# Fitting a minibinder to a Bordetella HPt domain

The starting design is a 67-residue helical minibinder with no reliably predicted position on its target, an HPt domain-containing protein from Bordetella ansorpii. All structures and binding outcomes here are computational estimates, and none has been measured.

Target sequence: MPMPPPPGGQADSPSHDQPGLAMLDLPRLRGICPDAAQLNRLLILAREHLHSDLVRMRAALERGDAVAAAERVHHIKGAACMLCRAGDGLLGQLDAARAAMLGCVTMPVIADEVKLMEDGLLKLDLQLLAALHGPAA

Starting binder sequence: DDAERLLRFAKYFIYDYIPDKVDKGEPSKSEVKEEAEFVLELLKQQGVDTSEFEIELDNALKILENR

Computed backbone of the complex, before any changes:
């Protein structure tokens, strides 16, 4: 049986039908940084900042400091807000993870929310890499 | 509102990221300053008043000088 095509892999209708819309809002970022070299430098800096905050978040969770971890997630959201389209699902995942860290919930619930936000951040990072390596090198 | 999103990122970068890196001894003062000045230059290109932000940066850099 032929495998059905993935929903995002089909030829979609123009403009109004955009399943799998990019998380990274390159058109807006080009408005901030019209110079391509400056845009690349901003993207590299943002990736480094996101990575550093993730490491610090994980270290805080390992030591049981959920408040410090929530602070890291709040900072990650600052970078994500700059990079992502308004209303992107990652922003809600970051809110949910932070709320779990600050709430009276069990460690498995916190870990579940962290996994969801980390999966979303991985997708964003892949889009950042694609933007940095461009189709015409 | 692109400038406001960039300002939010810059506030976390200058206010938290740089002081934490300084505390851990990872970057040199010149590296920290170069990254901060890049972000400030982007804000200025967007017409943002960076005066208070530059004061916060200067305070963080003075902490670096005491190492």
């Amino acid at each position: 049986m032929p495998m059905p095509p993935p929903p995002g892999g089909q030829a979609d209708s123009p403009s109004h039908d955009q399943p799998g819309l990019a998380m990274l809002d390159l058109p807006r970022l080009r408005g901030i940084c019209p110079d391509a070299a400056q845009l690349n430098r901003l993207l590299i800096l943002a990736r480094e900042h996101l990575h550093s905050d993730l490491v610090r978040m994980r270290a805080a969770l390992e030591r049981g400091d959920a408040v410090a971890a929530a602070e890291r997630v709040h900072h990650i959201k600052g970078a994500a807000c700059m990079l992502c389209r308004a209303g992107d699902g990652l922003l809600g995942q970051l809110d949910a993870a932070r709320a779990a860290m600050l709430g009276c919930v069990t460690m498995p619930v916190i870990a579940d929310e962290v996994k969801l936000m980390e999966d979303g951040l991985l997708k964003l990072d892949l889009q950042l890499l694609a933007a940095l390596h461009g189709p015409a090198a | 509102d692109d400038a406001e999103r960039l300002l939010r990122f810059a506030k976390y970068f200058i206010y938290d990221y740089i002081p934490d890196k300084v505390d851990k001894g990872e970057p040199s003062k010149s590296e920290v300053k170069e990254e901060a000045e890049f972000v400030l230059e982007l804000l200025k290109q967007q017409g943002v008043d960076t005066s208070e932000f530059e004061i916060e940066l200067d305070n963080a850099l003075k902490i670096l000088e005491n190492r």

Each step mutates the parent sequence, meaning the best binder so far, and is compared with it.

## Step 1

If D2L and Q46Y are the only differences from the parent sequence, does predicted binding remain the same?

Result: No, it decreases. Helix 1 trades an acid for a hydrophobic side chain, and helix 2 gains an aromatic ring. Neither design has a dependable pose, so contacts cannot explain the loss.

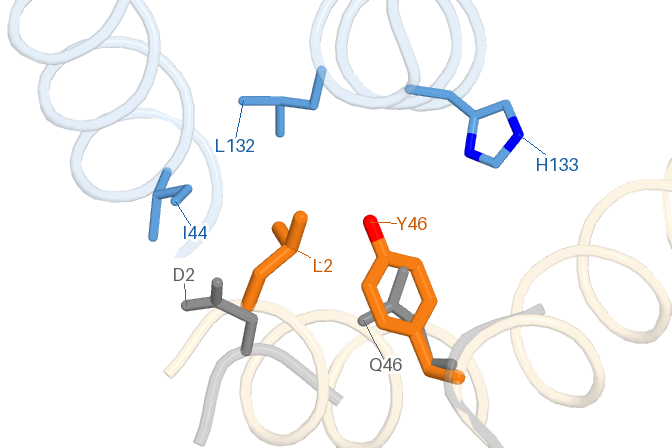
D2L and Q46Y with target I44, L132 and H133 in blue, the old binder laid onto the new pose, old side chains gray and new ones orange. Here and below, any dashes link polar atoms that lie close in one sampled model; only those that persist from model to model count as bonds in the text.

## Step 2

If we introduce Y12S and F38Q, does predicted binding go down?

Result: Yes, it drops. Each helix gives up an aromatic ring for a smaller polar group. The binder's placement stays uncertain, and the two effects cannot be separated here.

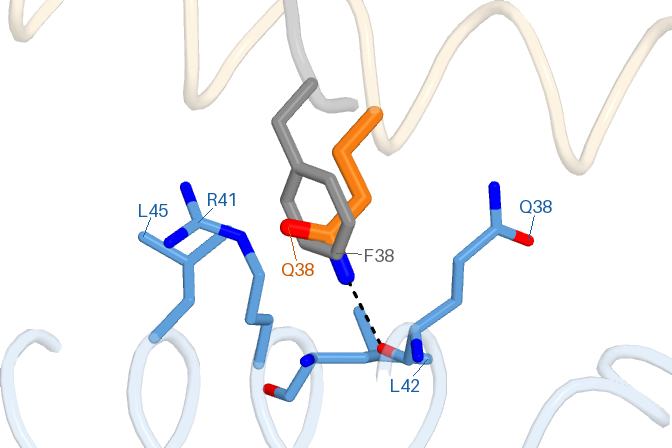
F38Q with target Q38, R41, L42 and L45.

## Step 3

Does the variant with D2E and F13Y lose or gain predicted affinity?

Result: It loses predicted affinity. Both helix 1 mutations are conservative, one lengthening an acid and the other adding a hydroxyl to a ring. No reliable pose shows why they cost anything.

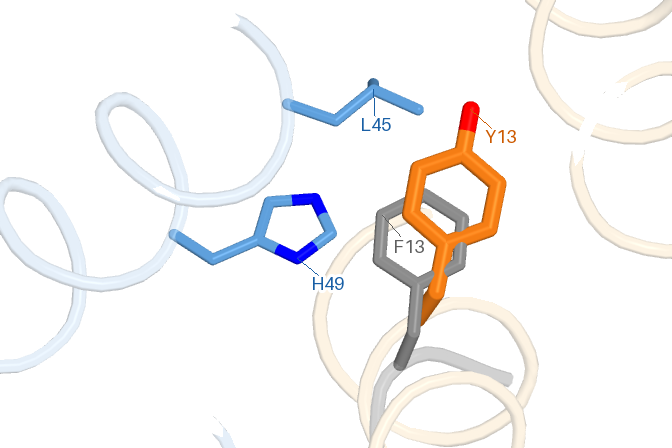
F13Y with target L45 and H49.

## Step 4

How do D20W and F38R affect the bound state?

Result: The modelled bound state is destabilised. A bulky ring replaces an acid in helix 1, and a positive charge replaces a ring in helix 2, without settling the binder anywhere.

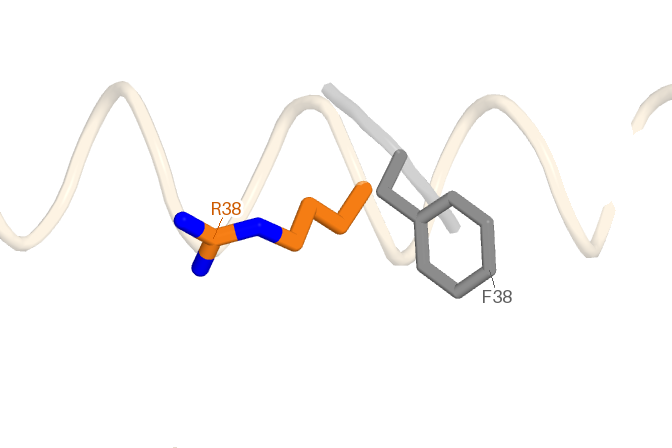
F38R, with the old binder laid onto the new pose and no target residue near enough to draw.

## Step 5

With L6Q as the only difference, does predicted binding remain the same?

Result: No, it decreases. Glutamine is close to leucine in size but polar, so binder position 6 may prefer a hydrophobic side chain, though there are no trustworthy contacts to confirm it.

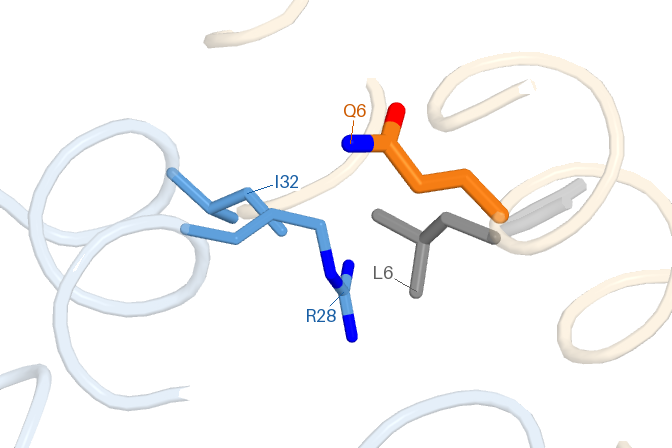
L6Q with target R28 and I32, the old binder laid onto the new pose.

## Step 6

If we introduce F9S, does predicted binding go down?

Result: Yes, it drops. Serine removes a large nonpolar surface from helix 1. With the pose unresolved, we cannot tell whether that surface serves the interface or the binder's own fold.

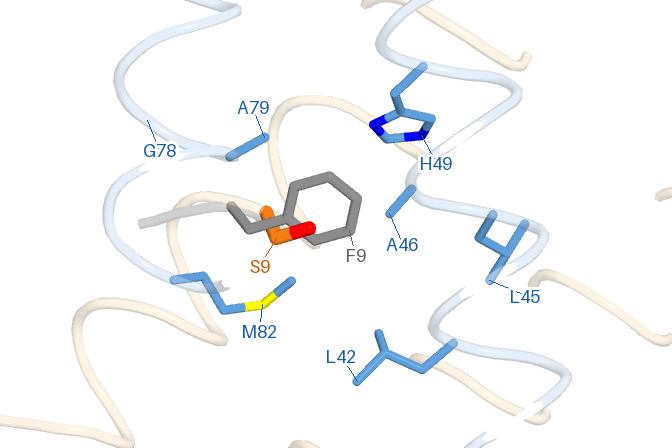
F9S with target residues including A46, H49, A79 and M82.

## Step 7

Does the variant with D16S and F38Q lose or gain predicted affinity?

Result: It is predicted to lose affinity. Helix 1 sheds a negative charge, helix 2 sheds a ring, and no clear pose emerges. F38Q now appears in two losing pairs, although neither isolates it.

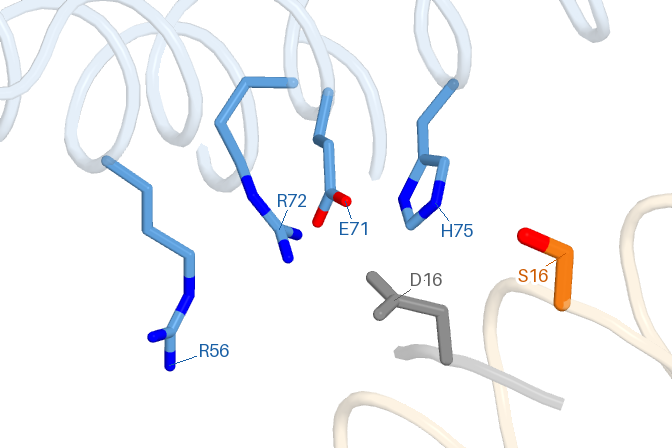
D16S with target R56, E71, R72 and H75.

## Step 8

How would you characterise the impact of F9M on the bound state?

Result: It is destabilised in the prediction, again without a dependable pose. Methionine is hydrophobic but flexible. Since serine also loses, binder position 9 may need the size or flat shape of phenylalanine.

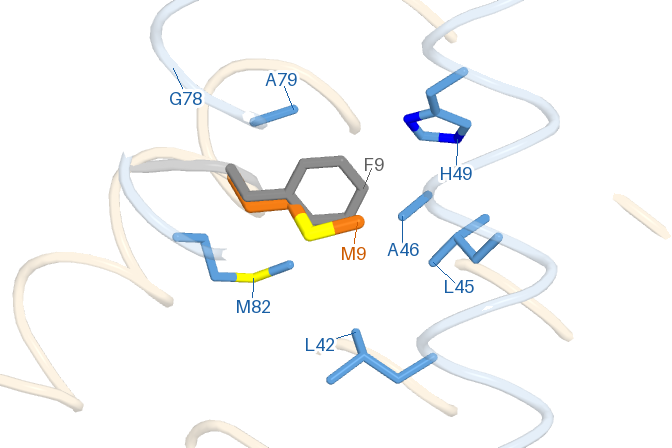
F9M with target residues including A46, H49, A79 and M82.

## Step 9

If F13M and F38M are the only differences, does predicted binding remain the same?

Result: Yes, roughly, and the parent sequence stays. Placement is still uncertain, but the tie suggests that these positions, one on each helix, tolerate another hydrophobic side chain, unless opposing effects cancel.

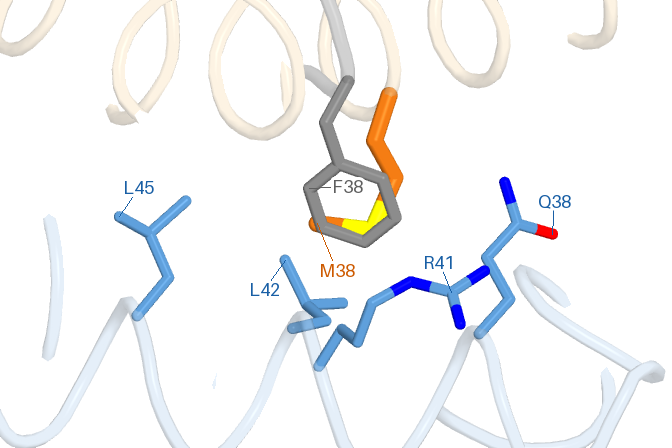
F38M with target Q38, R41, L42 and L45.

## Step 10

If we introduce L6D and Q46I, does predicted binding go down?

Result: Yes, it drops, and there are no reliable contacts to inspect. An acid at binder position 6 may be unwelcome for the same reason as glutamine, but the isoleucine in helix 2 could also contribute.

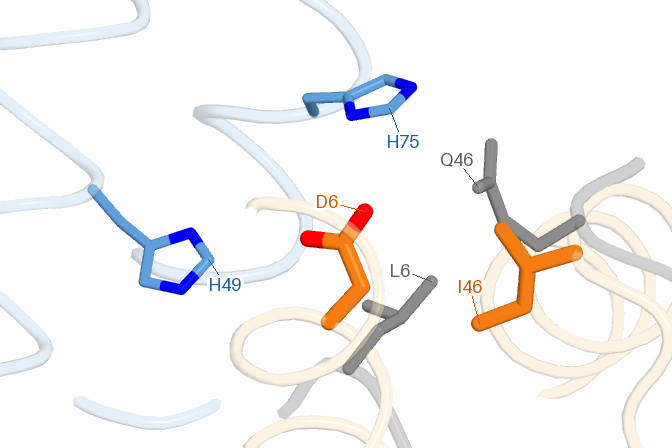
L6D and Q46I with target H49 and H75, the old binder laid onto the new pose.

## Step 11

Does the variant with D2W and D20E lose or gain predicted affinity?

Result: Neither, to any clear degree, so the parent sequence stays. Helix 1 takes on a large ring near its start and a longer acid further along, yet still finds no definite position.

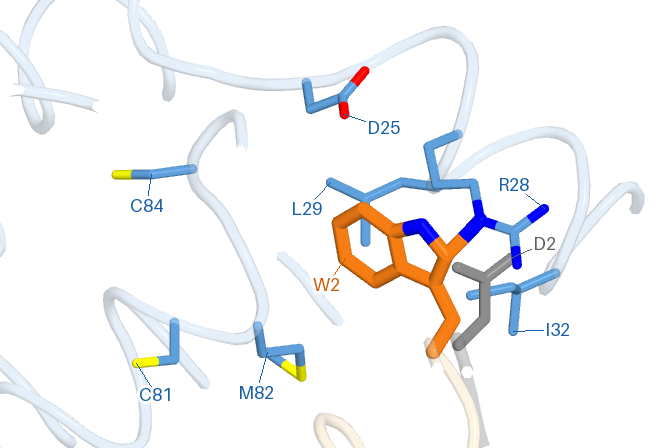
D2W with target residues including R28, I32, C81 and M82.

## Step 12

What is the impact of Y12L and Q46A on the bound state?

Result: Its predicted stability is about the same. Unlike the parent sequence, however, this variant has an interpretable pose. Binder L12 in helix 1 rests against target H75 and G78, while binder A46 in helix 2 makes no consistent contact. A clearer pose need not mean stronger predicted binding, and neither mutation is kept.

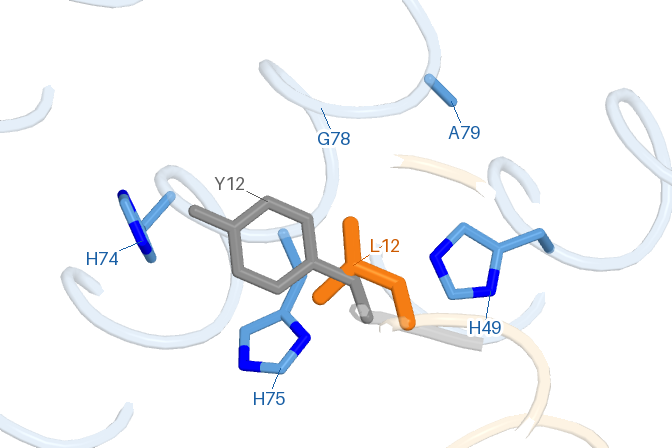
Y12L with target H49, H74, H75, G78 and A79.

## Step 13

With F38Q as the only difference, does predicted binding remain the same?

Result: No, it decreases. The pose is uncertain, but this isolates a mutation shared by steps 2 and 7, whose other mutations therefore need not be harmful. With arginine in a losing pair and methionine in a neutral one, binder position 38 appears to favor hydrophobic side chains.

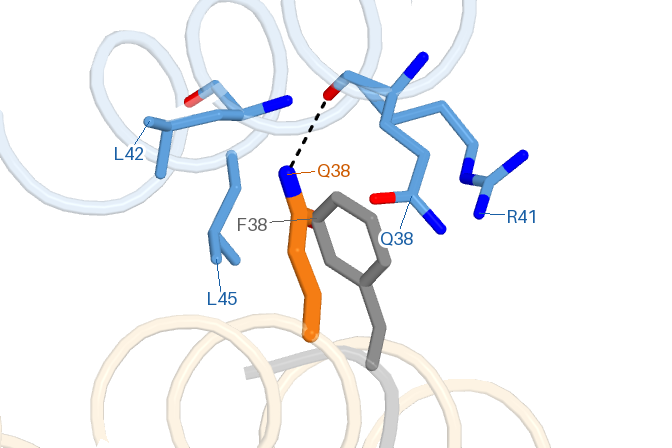
F38Q with target Q38, R41, L42 and L45.

## Step 14

If we introduce L6R and V39F, does predicted binding go down?

Result: Yes, it drops, with no dependable pose to explain why. Every polar or charged replacement of binder L6 has accompanied a loss, though here the added bulk in helix 2 may also matter.

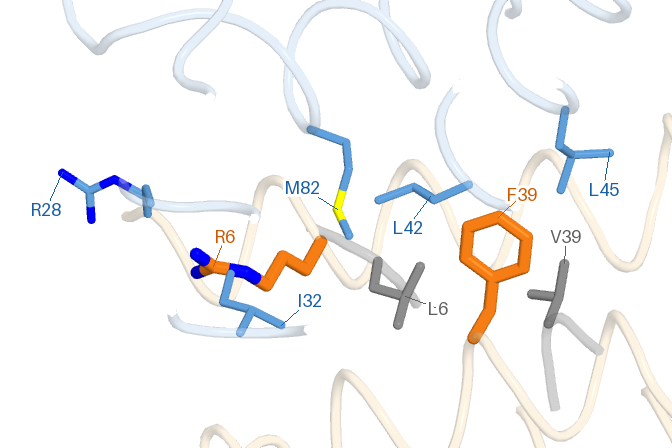
L6R and V39F with target R28, I32, L42, L45 and M82.

## Step 15

Does the variant with Y17H and E35K lose or gain predicted affinity?

Result: It gains predicted affinity and becomes the parent sequence. Where placement was uncertain before, both helices now have defined contacts. Binder H17 in helix 1 hydrogen-bonds to target H49. Binder K35 in helix 2 lies against target L45 and forms a salt bridge with target E48.

Lysine suits such a patch, offering a hydrocarbon stem to the leucine and a positive tip to an acid that the old glutamate might repel. Both mutations make plausible contacts, so neither gets sole credit.

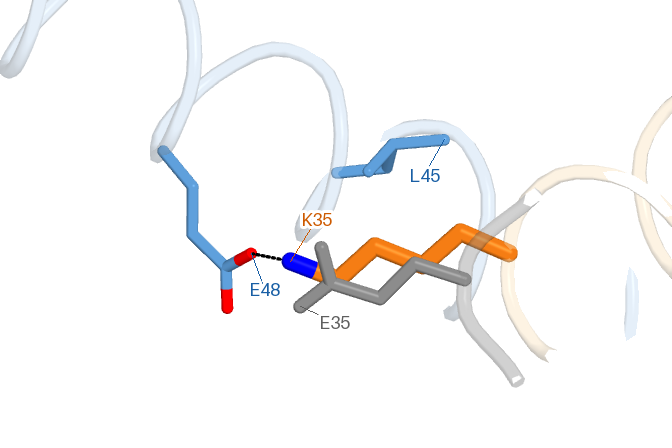
E35K with target L45 and E48.

## Step 16

How would you characterise the impact of R5L on the bound state?

Result: The modelled bound state is stabilised, and R5L is carried forward. In helix 1, the old arginine touches target R28 and M82 and hydrogen-bonds to the backbone of target C81 and C84, but it holds a positive charge near that of R28. Leucine gives up those hydrogen bonds and nestles against target R28, C81 and M82.

Nearby, binder L6 and L42 gain contact with target I32 as binder D2 loses it, and binder Q46 gains a hydrogen bond to the backbone of target G31. Relief of repulsion and better nonpolar packing probably outweigh the lost bonds.

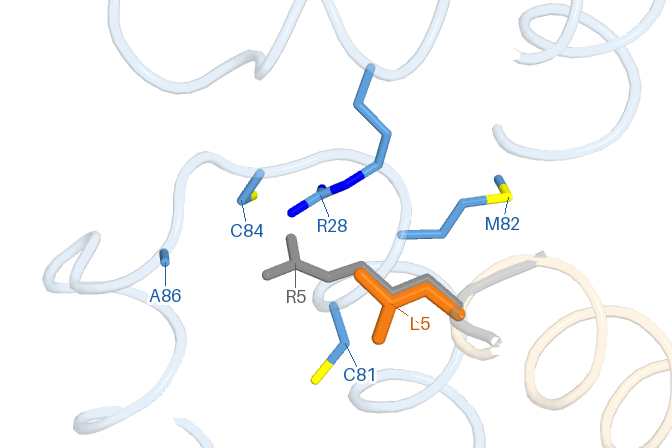
R5L with target R28, C81, M82, C84 and A86.

## Step 17

If K21L and S30K are the only differences, does predicted binding remain the same?

Result: No, it increases, and both mutations join the parent sequence. Neither position 21 in helix 1 nor position 30 in helix 2 touches the target consistently, before or after.

Elsewhere, binder L42 gains contact with target L42. Binder D2 loses its salt bridge to target R28, and binder L5 and F9 lose contact with target M82 and L45, respectively. These shifts do not readily explain the improvement, which may be indirect.

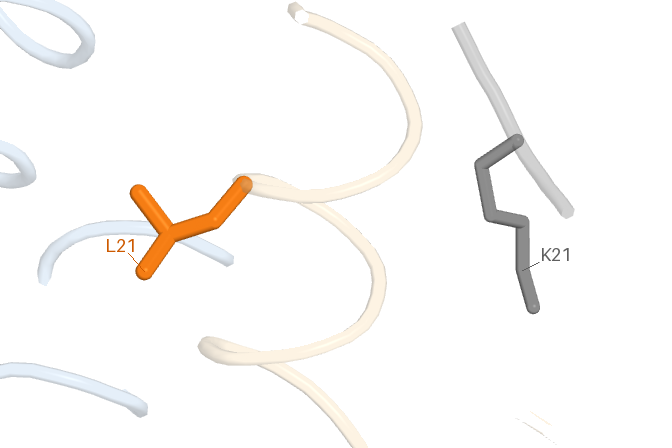
K21L, with the old binder laid onto the new pose and no target residue near enough to draw.

## Step 18

If we introduce D2Q and F9M, does predicted binding go down?

Result: Yes, it drops sharply. In the parent sequence, binder D2 leans on target R28, while binder F9 fits against target H49, A79 and M82. With these two helix 1 mutations, the pose is no longer reliable. Losing the ring is the likelier cause, since F9M alone also loses in step 8, but D2Q may contribute. Neither is kept.

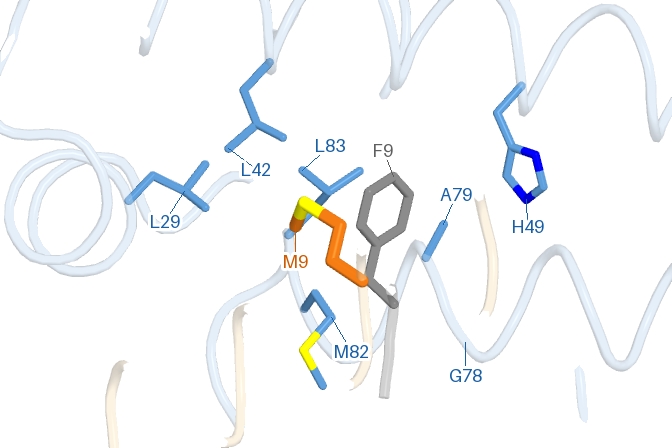
F9M with target residues including H49, A79 and M82.

## Step 19

Does the variant with Y12S and E34D lose or gain predicted affinity?

Result: It gains a great deal of predicted affinity and becomes the parent sequence. In helix 1, the old tyrosine hydrogen-bonds to target H74 and lies against H74 and G78. Serine instead hydrogen-bonds to target H49 and H75 and sits against H75. In helix 2, binder E34 only grazes target R41, whereas D34 makes a backbone hydrogen bond with it. Binder R8 also comes into contact with target K77, despite their like charges.

A small hydroxyl-bearing side chain may let helix 1 settle better against the histidines, though the gain belongs to the pair. The loss with Y12S in step 2 may reflect its partner F38Q or the different parent sequence.

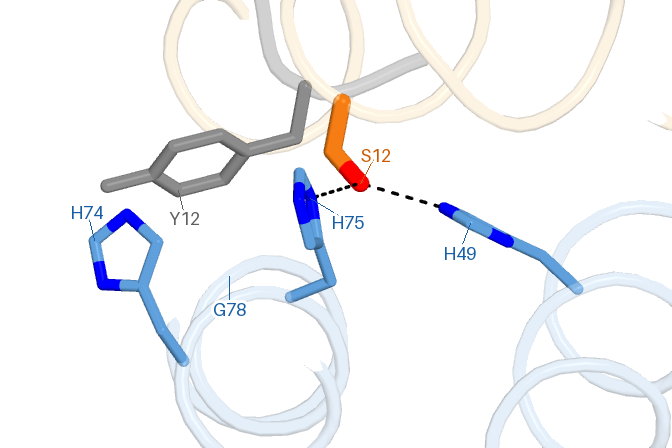
Y12S with target H49, H74, H75 and G78.

## What this target wants from a binder

The best design is the one from step 19, carrying R5L, Y12S, Y17H, K21L, S30K, E34D and E35K. Its predicted binding is far better than that of the start, and its interface is modelled with confidence.

Final binder sequence: DDAELLLRFAKSFIYDHIPDLVDKGEPSKKEVKDKAEFVLELLKQQGVDTSEFEIELDNALKILENR

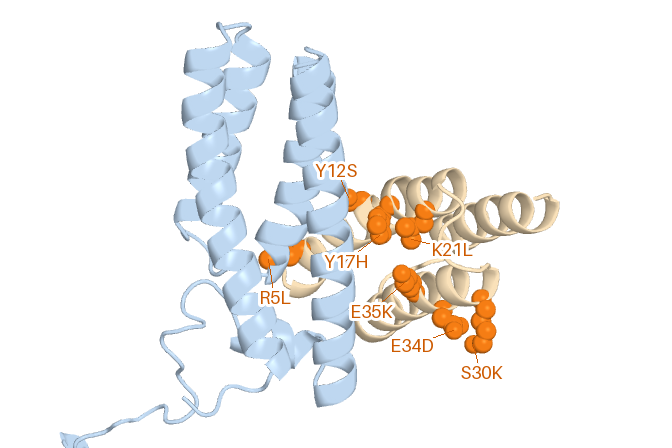
The whole final complex, with the target pale blue, the binder pale orange and side chains that differ from the start as orange spheres.

The predictions favor a hydrophobic face spanning two binder helices. On helix 1, F9 meets target A46, H49, A79 and M82, and F13 meets target L45 and H49. Binder L5 covers target R28 and C81, and binder L6 covers target I32. On helix 2, F38 lies across target Q38, R41, L42 and L45, while binder L42 touches target C33 and L42. Position 9 does best with phenylalanine among the residues tried, whereas positions 13 and 38 together tolerate methionine.

Around that face, the predictions favor matched polar groups, although those introduced here all arrive in pairs. A small hydrogen-bonding residue at binder position 12 reaches target H49 and H75, binder H17 now rests against target E48 and H49, and binder D34 makes its backbone hydrogen bond with target R41. A positive charge at binder position 35 pairs with target E48. The binder's original acids supply further salt bridges, D16 to target R56 and R72, and D20 to target R56.

The predictions argue against polar replacements at binder positions 6 and 38, removing the ring at position 9, and placing arginine at position 5 beside target R28.